The target is a DUF7352 domain-containing protein from Streptomyces.

Target sequence: MVVVADVTGQIFRYEVPVDDRWHEIAGCSTPLHVDCRDPWTVEFWAWQREDLPARRYRVFGTGQPIPDGTHYRGTTIAPGGQLVWHLIEQP

Starting nanobody, numbered sequentially along the chain: QLQLVESGGGLVQAGGSMRLSCAASGSISDNADGWHRQAPGKQRELVAAIYDDAPRYDDSVKGRFTISRDNTKNTVYLQMNSLKVEDTAVYYCARFGYEGDYWAYWGQGTQVTVSS

This is the structural model for those sequences.
């Protein structure tokens, strides 16, 4: 097995509004962590990867139908404890 | 159990104003409320939402529409100013369900028609 050498990098913050639309975000890894400090904006942190193309992200609520062929990336709870958001990626 | 009833729709000239009301008959009180609309042949879209006095607006209505909530009357309002013909649609109020279930409750809708 070949071990890939460690890569020094930076973790940046990205935002996805809660608006039922797909948002393109480029230059980052898949999300490492998902959080929500404003009830209508989901945030995530990821490694900076300027070599990677844009991927599409959208926030879904609990019980909302999610399209096939997408990838789950995390769940967070908005301040106040009543809104629960799921971050979904479409390759 | 929970029922949402819209009122206030009708015919209005472009540039005019209209206020929609959504009265709720049950007591789901600490979740999100919103207004959606559906024009003929189009998918339903979120127009505005409010949670804990934090409003969110679709870009197409920012600066023209205002969502508000009166918890003493269990009523949510949509004030629509500077109306455009493209705002013509059936408007639905909606509310999240228990445990934050996404738009679990819906009204029957009220027609808004903006004439040129």

All the structures and binding outcomes here come from computation, not measurement.

The first step is Tyr102→Gly, in the binder's CDR3 loop, and the predicted interface is far worse than that of the starting design. The tyrosine lies against the target's Gly61, Gln64 and Trp85, hydrogen bonds to its Asp20, and pairs backbone to backbone with its Thr62. With glycine, the model finds no reliable placement for the binder. Losing the ring probably removes an anchor, and glycine may loosen the loop too. The starting design remains the current lead.

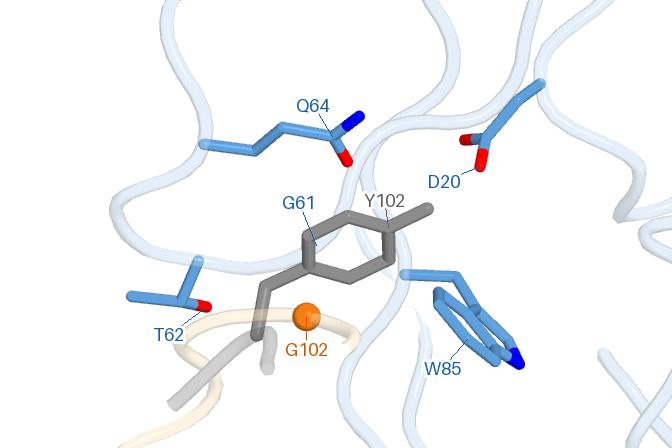
Tyr102→Gly beside target Asp20, Gly61, Thr62, Gln64 and Trp85, with the old side chain in gray, the new residue in orange and the target's residues in blue. Only one of the repeated predictions is pictured each time, with dashes for its possible hydrogen bonds; the text goes by what most predictions agree on, which may be fewer bonds.

Judged against the current lead, Ala32→Trp in CDR1 gives greatly diminished predicted binding. The alanine only grazes the target's Trp40 and Leu83, and the tryptophan variant has no dependable bound structure. A light contact need not mean spare room: a bulky indole may simply not fit where a methyl group does.

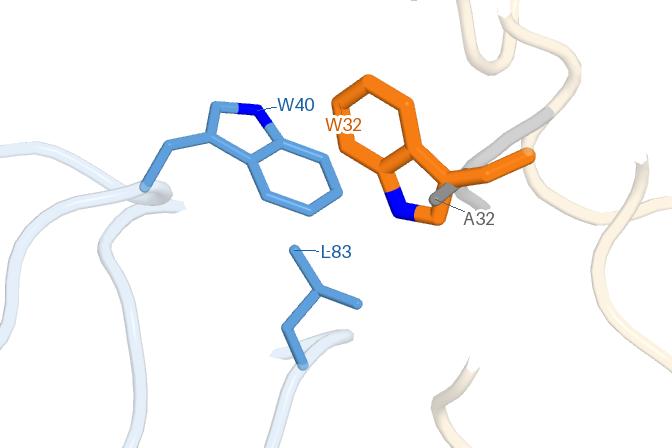
Ala32→Trp, with target Trp40 and Leu83.

The CDR2 variant Asp52→Leu has higher predicted affinity than the current lead. The aspartate has no consistent partner on the target, whereas leucine brushes target Pro79 and Gly80, and the binder's neighboring Tyr51 now settles against that proline. A nonpolar side chain plausibly suits this uncharged loop better than a carboxylate, which prefers to stay in water. The change is carried forward.

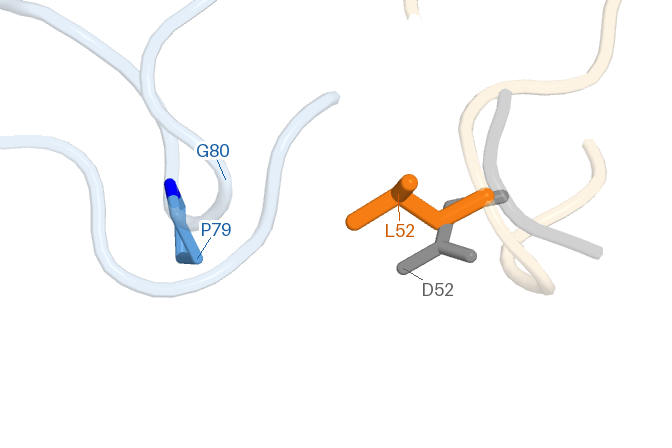
Asp52→Leu, with target Pro79 and Gly80.

As for Arg56→Asn in CDR2, the design is expected to bind worse. Arginine hydrogen bonds to the backbone of target Val18 and rests against target Asp19 and Trp40. The shorter asparagine keeps only the Trp40 contact. Elsewhere, binder Glu45 gains a salt bridge to target Arg21, and binder Asp101 engages target Gly61 and Thr62. However, binder Tyr51 loses its packing with target Pro79 and its bond to target Gly81, and binder Tyr102 loses its bond to target Asp20. The shorter reach seems to unsettle the wider interface, and arginine stays.

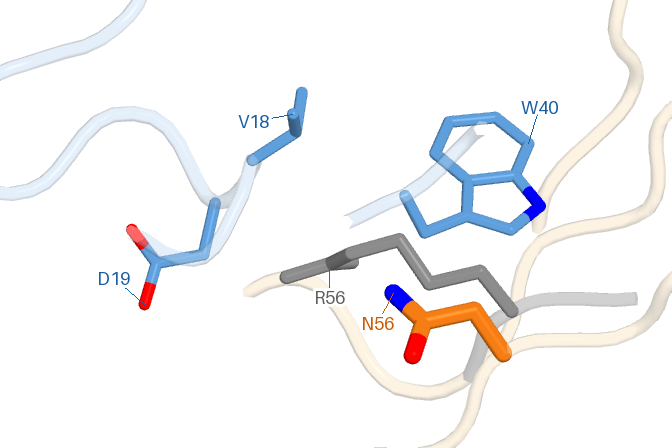
Arg56→Asn, with target Val18, Asp19 and Trp40.

The modelled interface for Tyr102→Arg in CDR3 is far worse than that of the current lead. The new contacts look attractive: a salt bridge to target Asp20, a hydrogen bond to target Gln64 and continued contact with target Trp85. Gone, though, are the packing against the target's Gly61 and Gln64 and the backbone pairing with its Thr62. A complementary charge apparently cannot replace the fit of a flat ring.

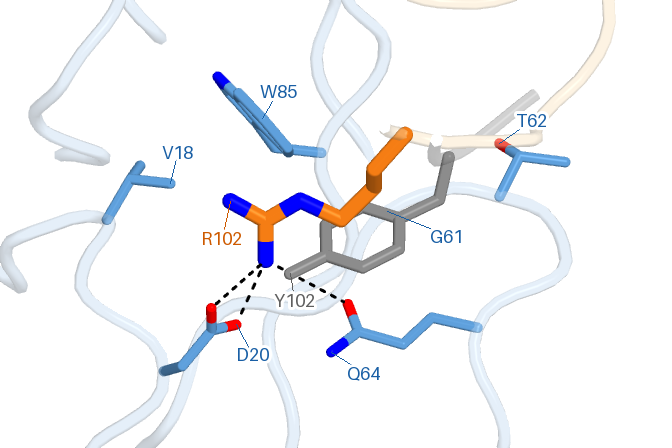
Tyr102→Arg, with target Val18, Asp20, Gly61, Thr62, Gln64 and Trp85.

The next step combines Asn31→Trp in CDR1 with Tyr102→Ala in CDR3, and against the current lead it sharply reduces predicted binding. Beforehand, the asparagine just reaches target Gln82, while the tyrosine fills its site by target Gly61, Gln64 and Trp85. Afterward, there is no trustworthy pose to inspect. The earlier changes at position 102 make the missing ring the likely cause, but the tryptophan's share cannot be separated out.

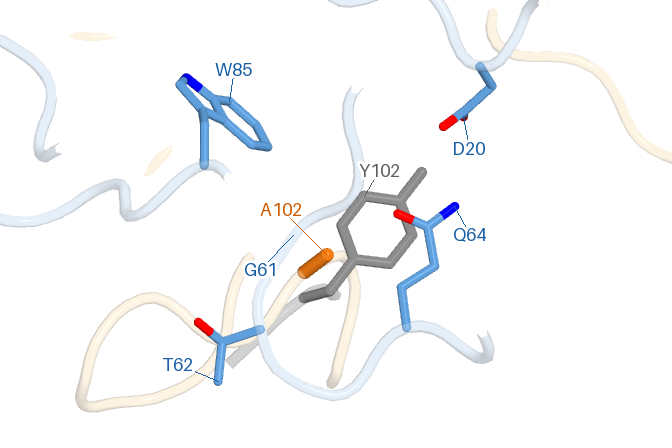
Tyr102→Ala, with target Asp20, Gly61, Thr62, Gln64 and Trp85.

For the CDR3 variant Asp101→Leu, computed affinity is higher than the current lead's. Aspartate makes only glancing contact with target Thr62, and leucine skims both that residue and target Gly63. So small a difference in contacts explains little, though a nonpolar side chain may be easier than a charged one to shelter against this loop. Leu101 joins Leu52 in the current lead.

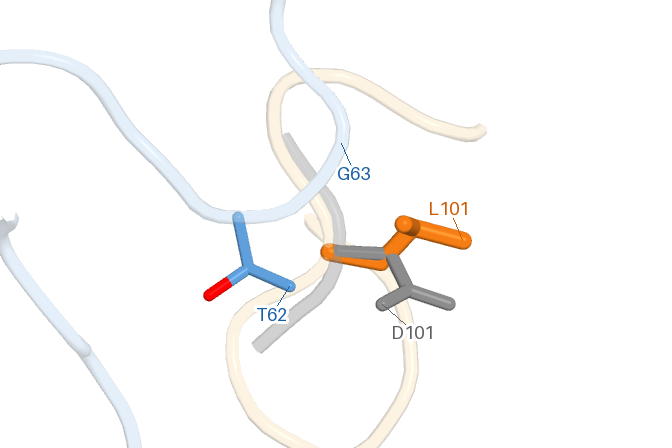
Asp101→Leu, with target Thr62 and Gly63.

With Asp30→Asn in CDR1 and Arg56→Trp in CDR2, the design is predicted to bind about as well as before. Binder position 30 stays in faint contact with target Gln82. Tryptophan gives up arginine's hydrogen bond to target Val18 but still covers target Asp19 and Trp40, and binder Ala54 gains contact with target Pro39. The broad ring may make up for the lost bond, although the paired change leaves that uncertain. Neither change is kept.

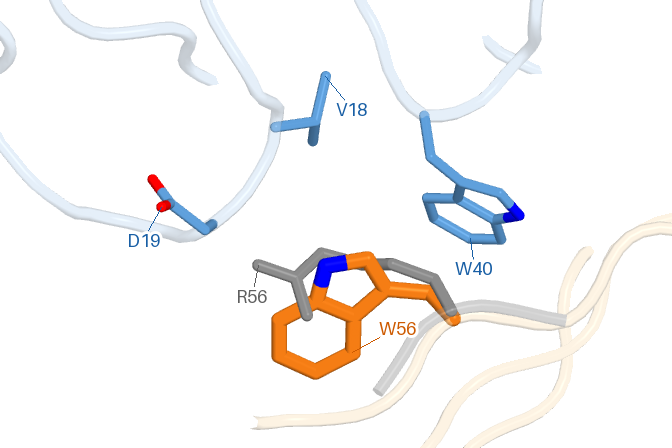
Arg56→Trp, with target Val18, Asp19 and Trp40.

The predicted interface for Tyr98→Asp together with Glu99→Tyr, both in CDR3, is better than that of the current lead. Position 98 goes from having no regular partner to lightly touching target Gln82. At position 99, glutamate's marginal contacts with target Thr62 and Val84 give way to a hydrogen bond from the tyrosine's backbone to target Gln82. The binder's Asn31, Ala54 and Leu101 also close up against the target's Gln82, Pro39 and Thr62, respectively. This suggests better seating overall, but neither change can take the credit alone. Both are carried forward.

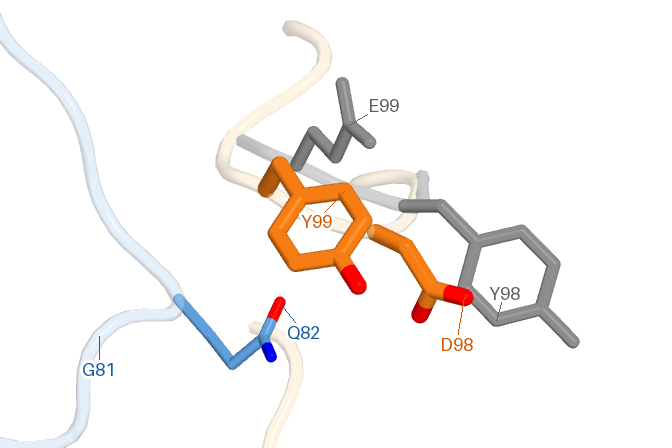
Tyr98→Asp and Glu99→Tyr, with target Gly81 and Gln82.

Compared with the current lead, Pro55→Thr in CDR2 brings no real change in predicted binding. Both residues sit at the fringe of target Trp40, so the rigidity of the proline ring does not appear essential here. The current lead keeps its proline.

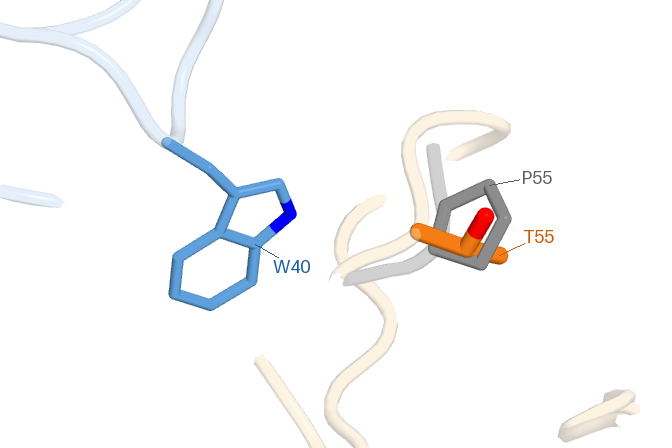
Pro55→Thr, with target Trp40.

The CDR1 variant Asp30→Ser has a modelled affinity similar to the current lead's. Serine, like aspartate, only grazes target Gln82. The negative charge seems to matter little at this edge of the interface, and the change is not adopted.

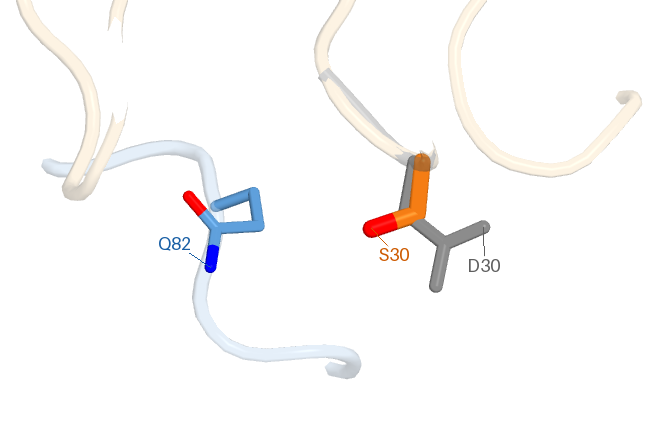
Asp30→Ser, with target Gln82.

As for Tyr102→Phe in CDR3, the design is expected to bind about as well as before. Removing the hydroxyl costs the hydrogen bonds to target Asp20 and Gln64. The ring still nestles against target Gly61, Gln64 and Trp85, however, and the backbone still pairs with target Thr62. Set beside the glycine and arginine variants, this points to the aromatic ring as the important part of the residue. Tyrosine stays.

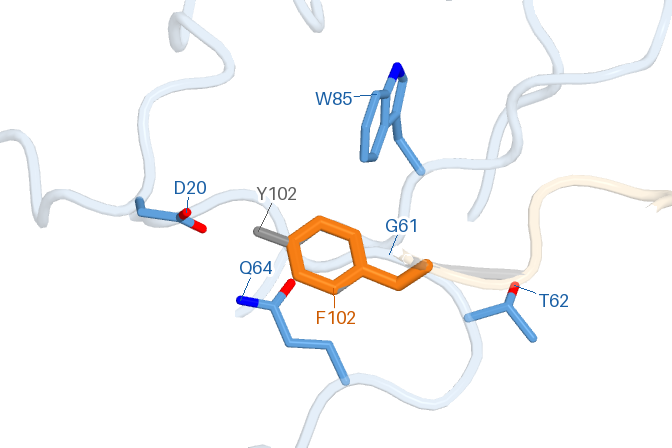
Tyr102→Phe, with target Asp20, Gly61, Thr62, Gln64 and Trp85.

The computed interface for Arg56→His in CDR2 is roughly equal to that of the current lead. Histidine loses contact with target Asp19, but it keeps the hydrogen bond to the backbone of target Val18 and still leans on target Trp40. One reading fits all the variants here: the position needs Trp40 plus a hold on either Val18 or Asp19, and only asparagine lets go of both. Arginine is retained.

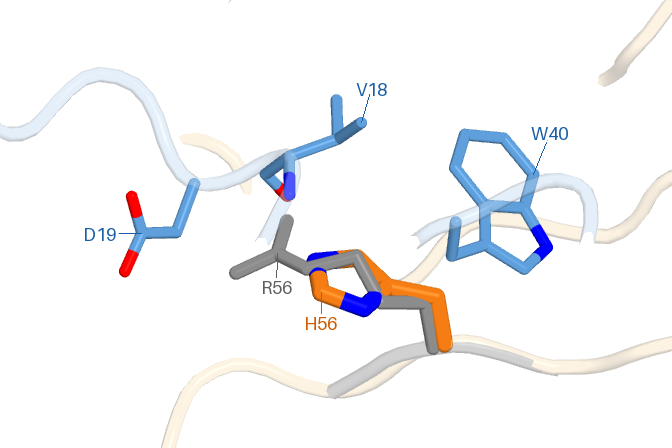
Arg56→His, with target Val18, Asp19 and Trp40.

Judged against the current lead, Asn31→Arg in CDR1 leaves predicted binding essentially unchanged. Arginine preserves the packing against target Gln82 and adds a hydrogen bond to it, while binder Ala32 gains firmer contact with target Leu83. The extra contacts bring no evident benefit, perhaps because holding a long, flexible side chain in place has its own cost. The change is set aside.

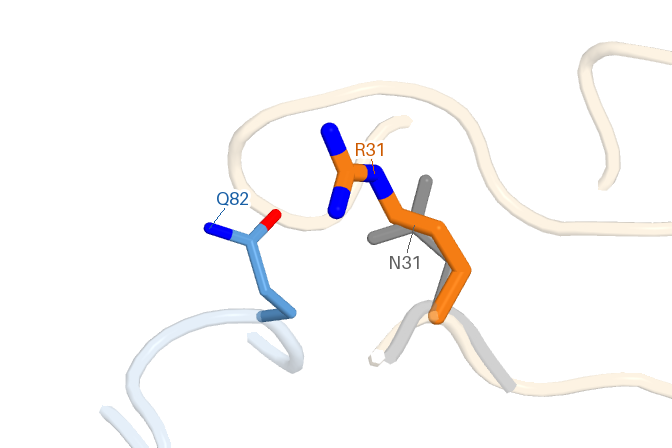
Asn31→Arg, with target Gln82.

The CDR3 variant Gly100→Leu has far lower predicted affinity than the current lead. Glycine lies lightly against the target's Thr62, Gln82, Leu83 and Val84, and leucine retains only the touch on Thr62. Binder Tyr99 loses its backbone hydrogen bond to target Gln82, and binder Asn31 and Ala54 lose their packing with target Gln82 and Pro39. Glycine probably permits a close approach or a backbone bend that leucine cannot match, and it stays in place.

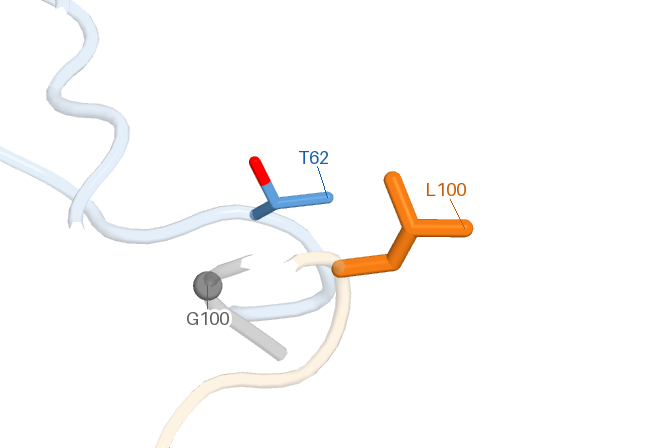
Gly100→Leu near target Thr62, with the old binder laid onto the new pose.

With Leu101→Gly, also in CDR3, the design ends up with weaker predicted binding. Leucine sits snugly against target Thr62, which glycine hardly reaches. Since leucine outranks both aspartate and glycine here, its advantage likely comes from supplying nonpolar surface, beyond simply removing a charge. Leucine is kept.

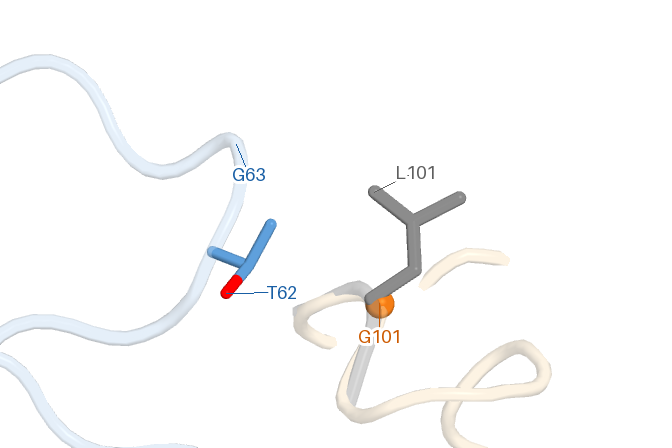
Leu101→Gly, with target Thr62 and Gly63.

The modelled interface for Asp33→Val in CDR1 together with Tyr99→Arg in CDR3 is worse than that of the current lead. Neither residue at position 33 makes lasting contact with the target. At position 99, arginine loses the backbone hydrogen bond to target Gln82 and merely skims the target's Thr62, Gln82 and Val84. Binder Tyr51 and Leu101 also lose their packing with target Pro79 and Thr62, and binder Tyr102 loses its hydrogen bond to target Gln64. The contacts point toward position 99, but an indirect effect of the valine cannot be excluded. Both changes are dropped.

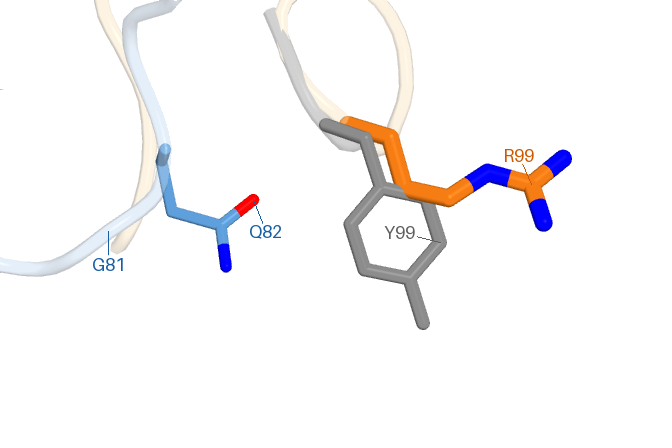
Tyr99→Arg, with target Gly81 and Gln82.

The highest-ranked design in the series carries Asp52→Leu, Tyr98→Asp, Glu99→Tyr and Asp101→Leu. Its predicted binding is far better than that of the starting design, and its interface is modelled with confidence.

Final sequence: QLQLVESGGGLVQAGGSMRLSCAASGSISDNADGWHRQAPGKQRELVAAIYLDAPRYDDSVKGRFTISRDNTKNTVYLQMNSLKVEDTAVYYCARFGDYGLYWAYWGQGTQVTVSS

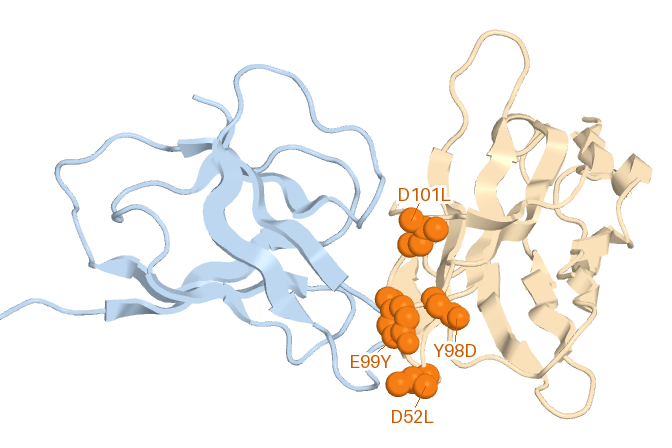
The whole final complex, with the target in pale blue, the binder in pale orange and the side chains that differ from the start as orange spheres.

Against this target, the predictions favor a CDR3 that fits closely along the surface. Binder position 102 wants an aromatic ring, either tyrosine or phenylalanine, against target Gly61, Gln64 and Trp85, with its backbone paired to target Thr62. Glycine is preferred at 100, and a nonpolar side chain such as leucine at 101. Asp98 and Tyr99 are favored as a pair, with the backbone of the latter bonding to target Gln82.

In CDR2, the predictions favor leucine over aspartate at 52, beside target Pro79 and Gly80. Position 56 suits a side chain that meets target Trp40 and also reaches target Val18 or Asp19, as arginine, histidine and tryptophan do. Binder Tyr51 spans the target's Pro39, Trp40 and the loop from Pro79 to Leu83. Around it, binder Ala49 and Ala54 meet target Trp40, binder Asp58 forms a salt bridge with target Arg21, and Phe96 from CDR3 rests on target Leu83 and Trp85. Tyr51 and these supporting residues are never varied, so the case for keeping them rests on their modelled contacts alone.

Binder positions 30, 31 and 55 tolerate serine, arginine and threonine, respectively, with no predicted gain. What the predictions disfavor is bulk at 32 or 100, a residue at 56 that holds only target Trp40, a missing side chain at 101, and loss of the ring at 102, even in exchange for a salt bridge.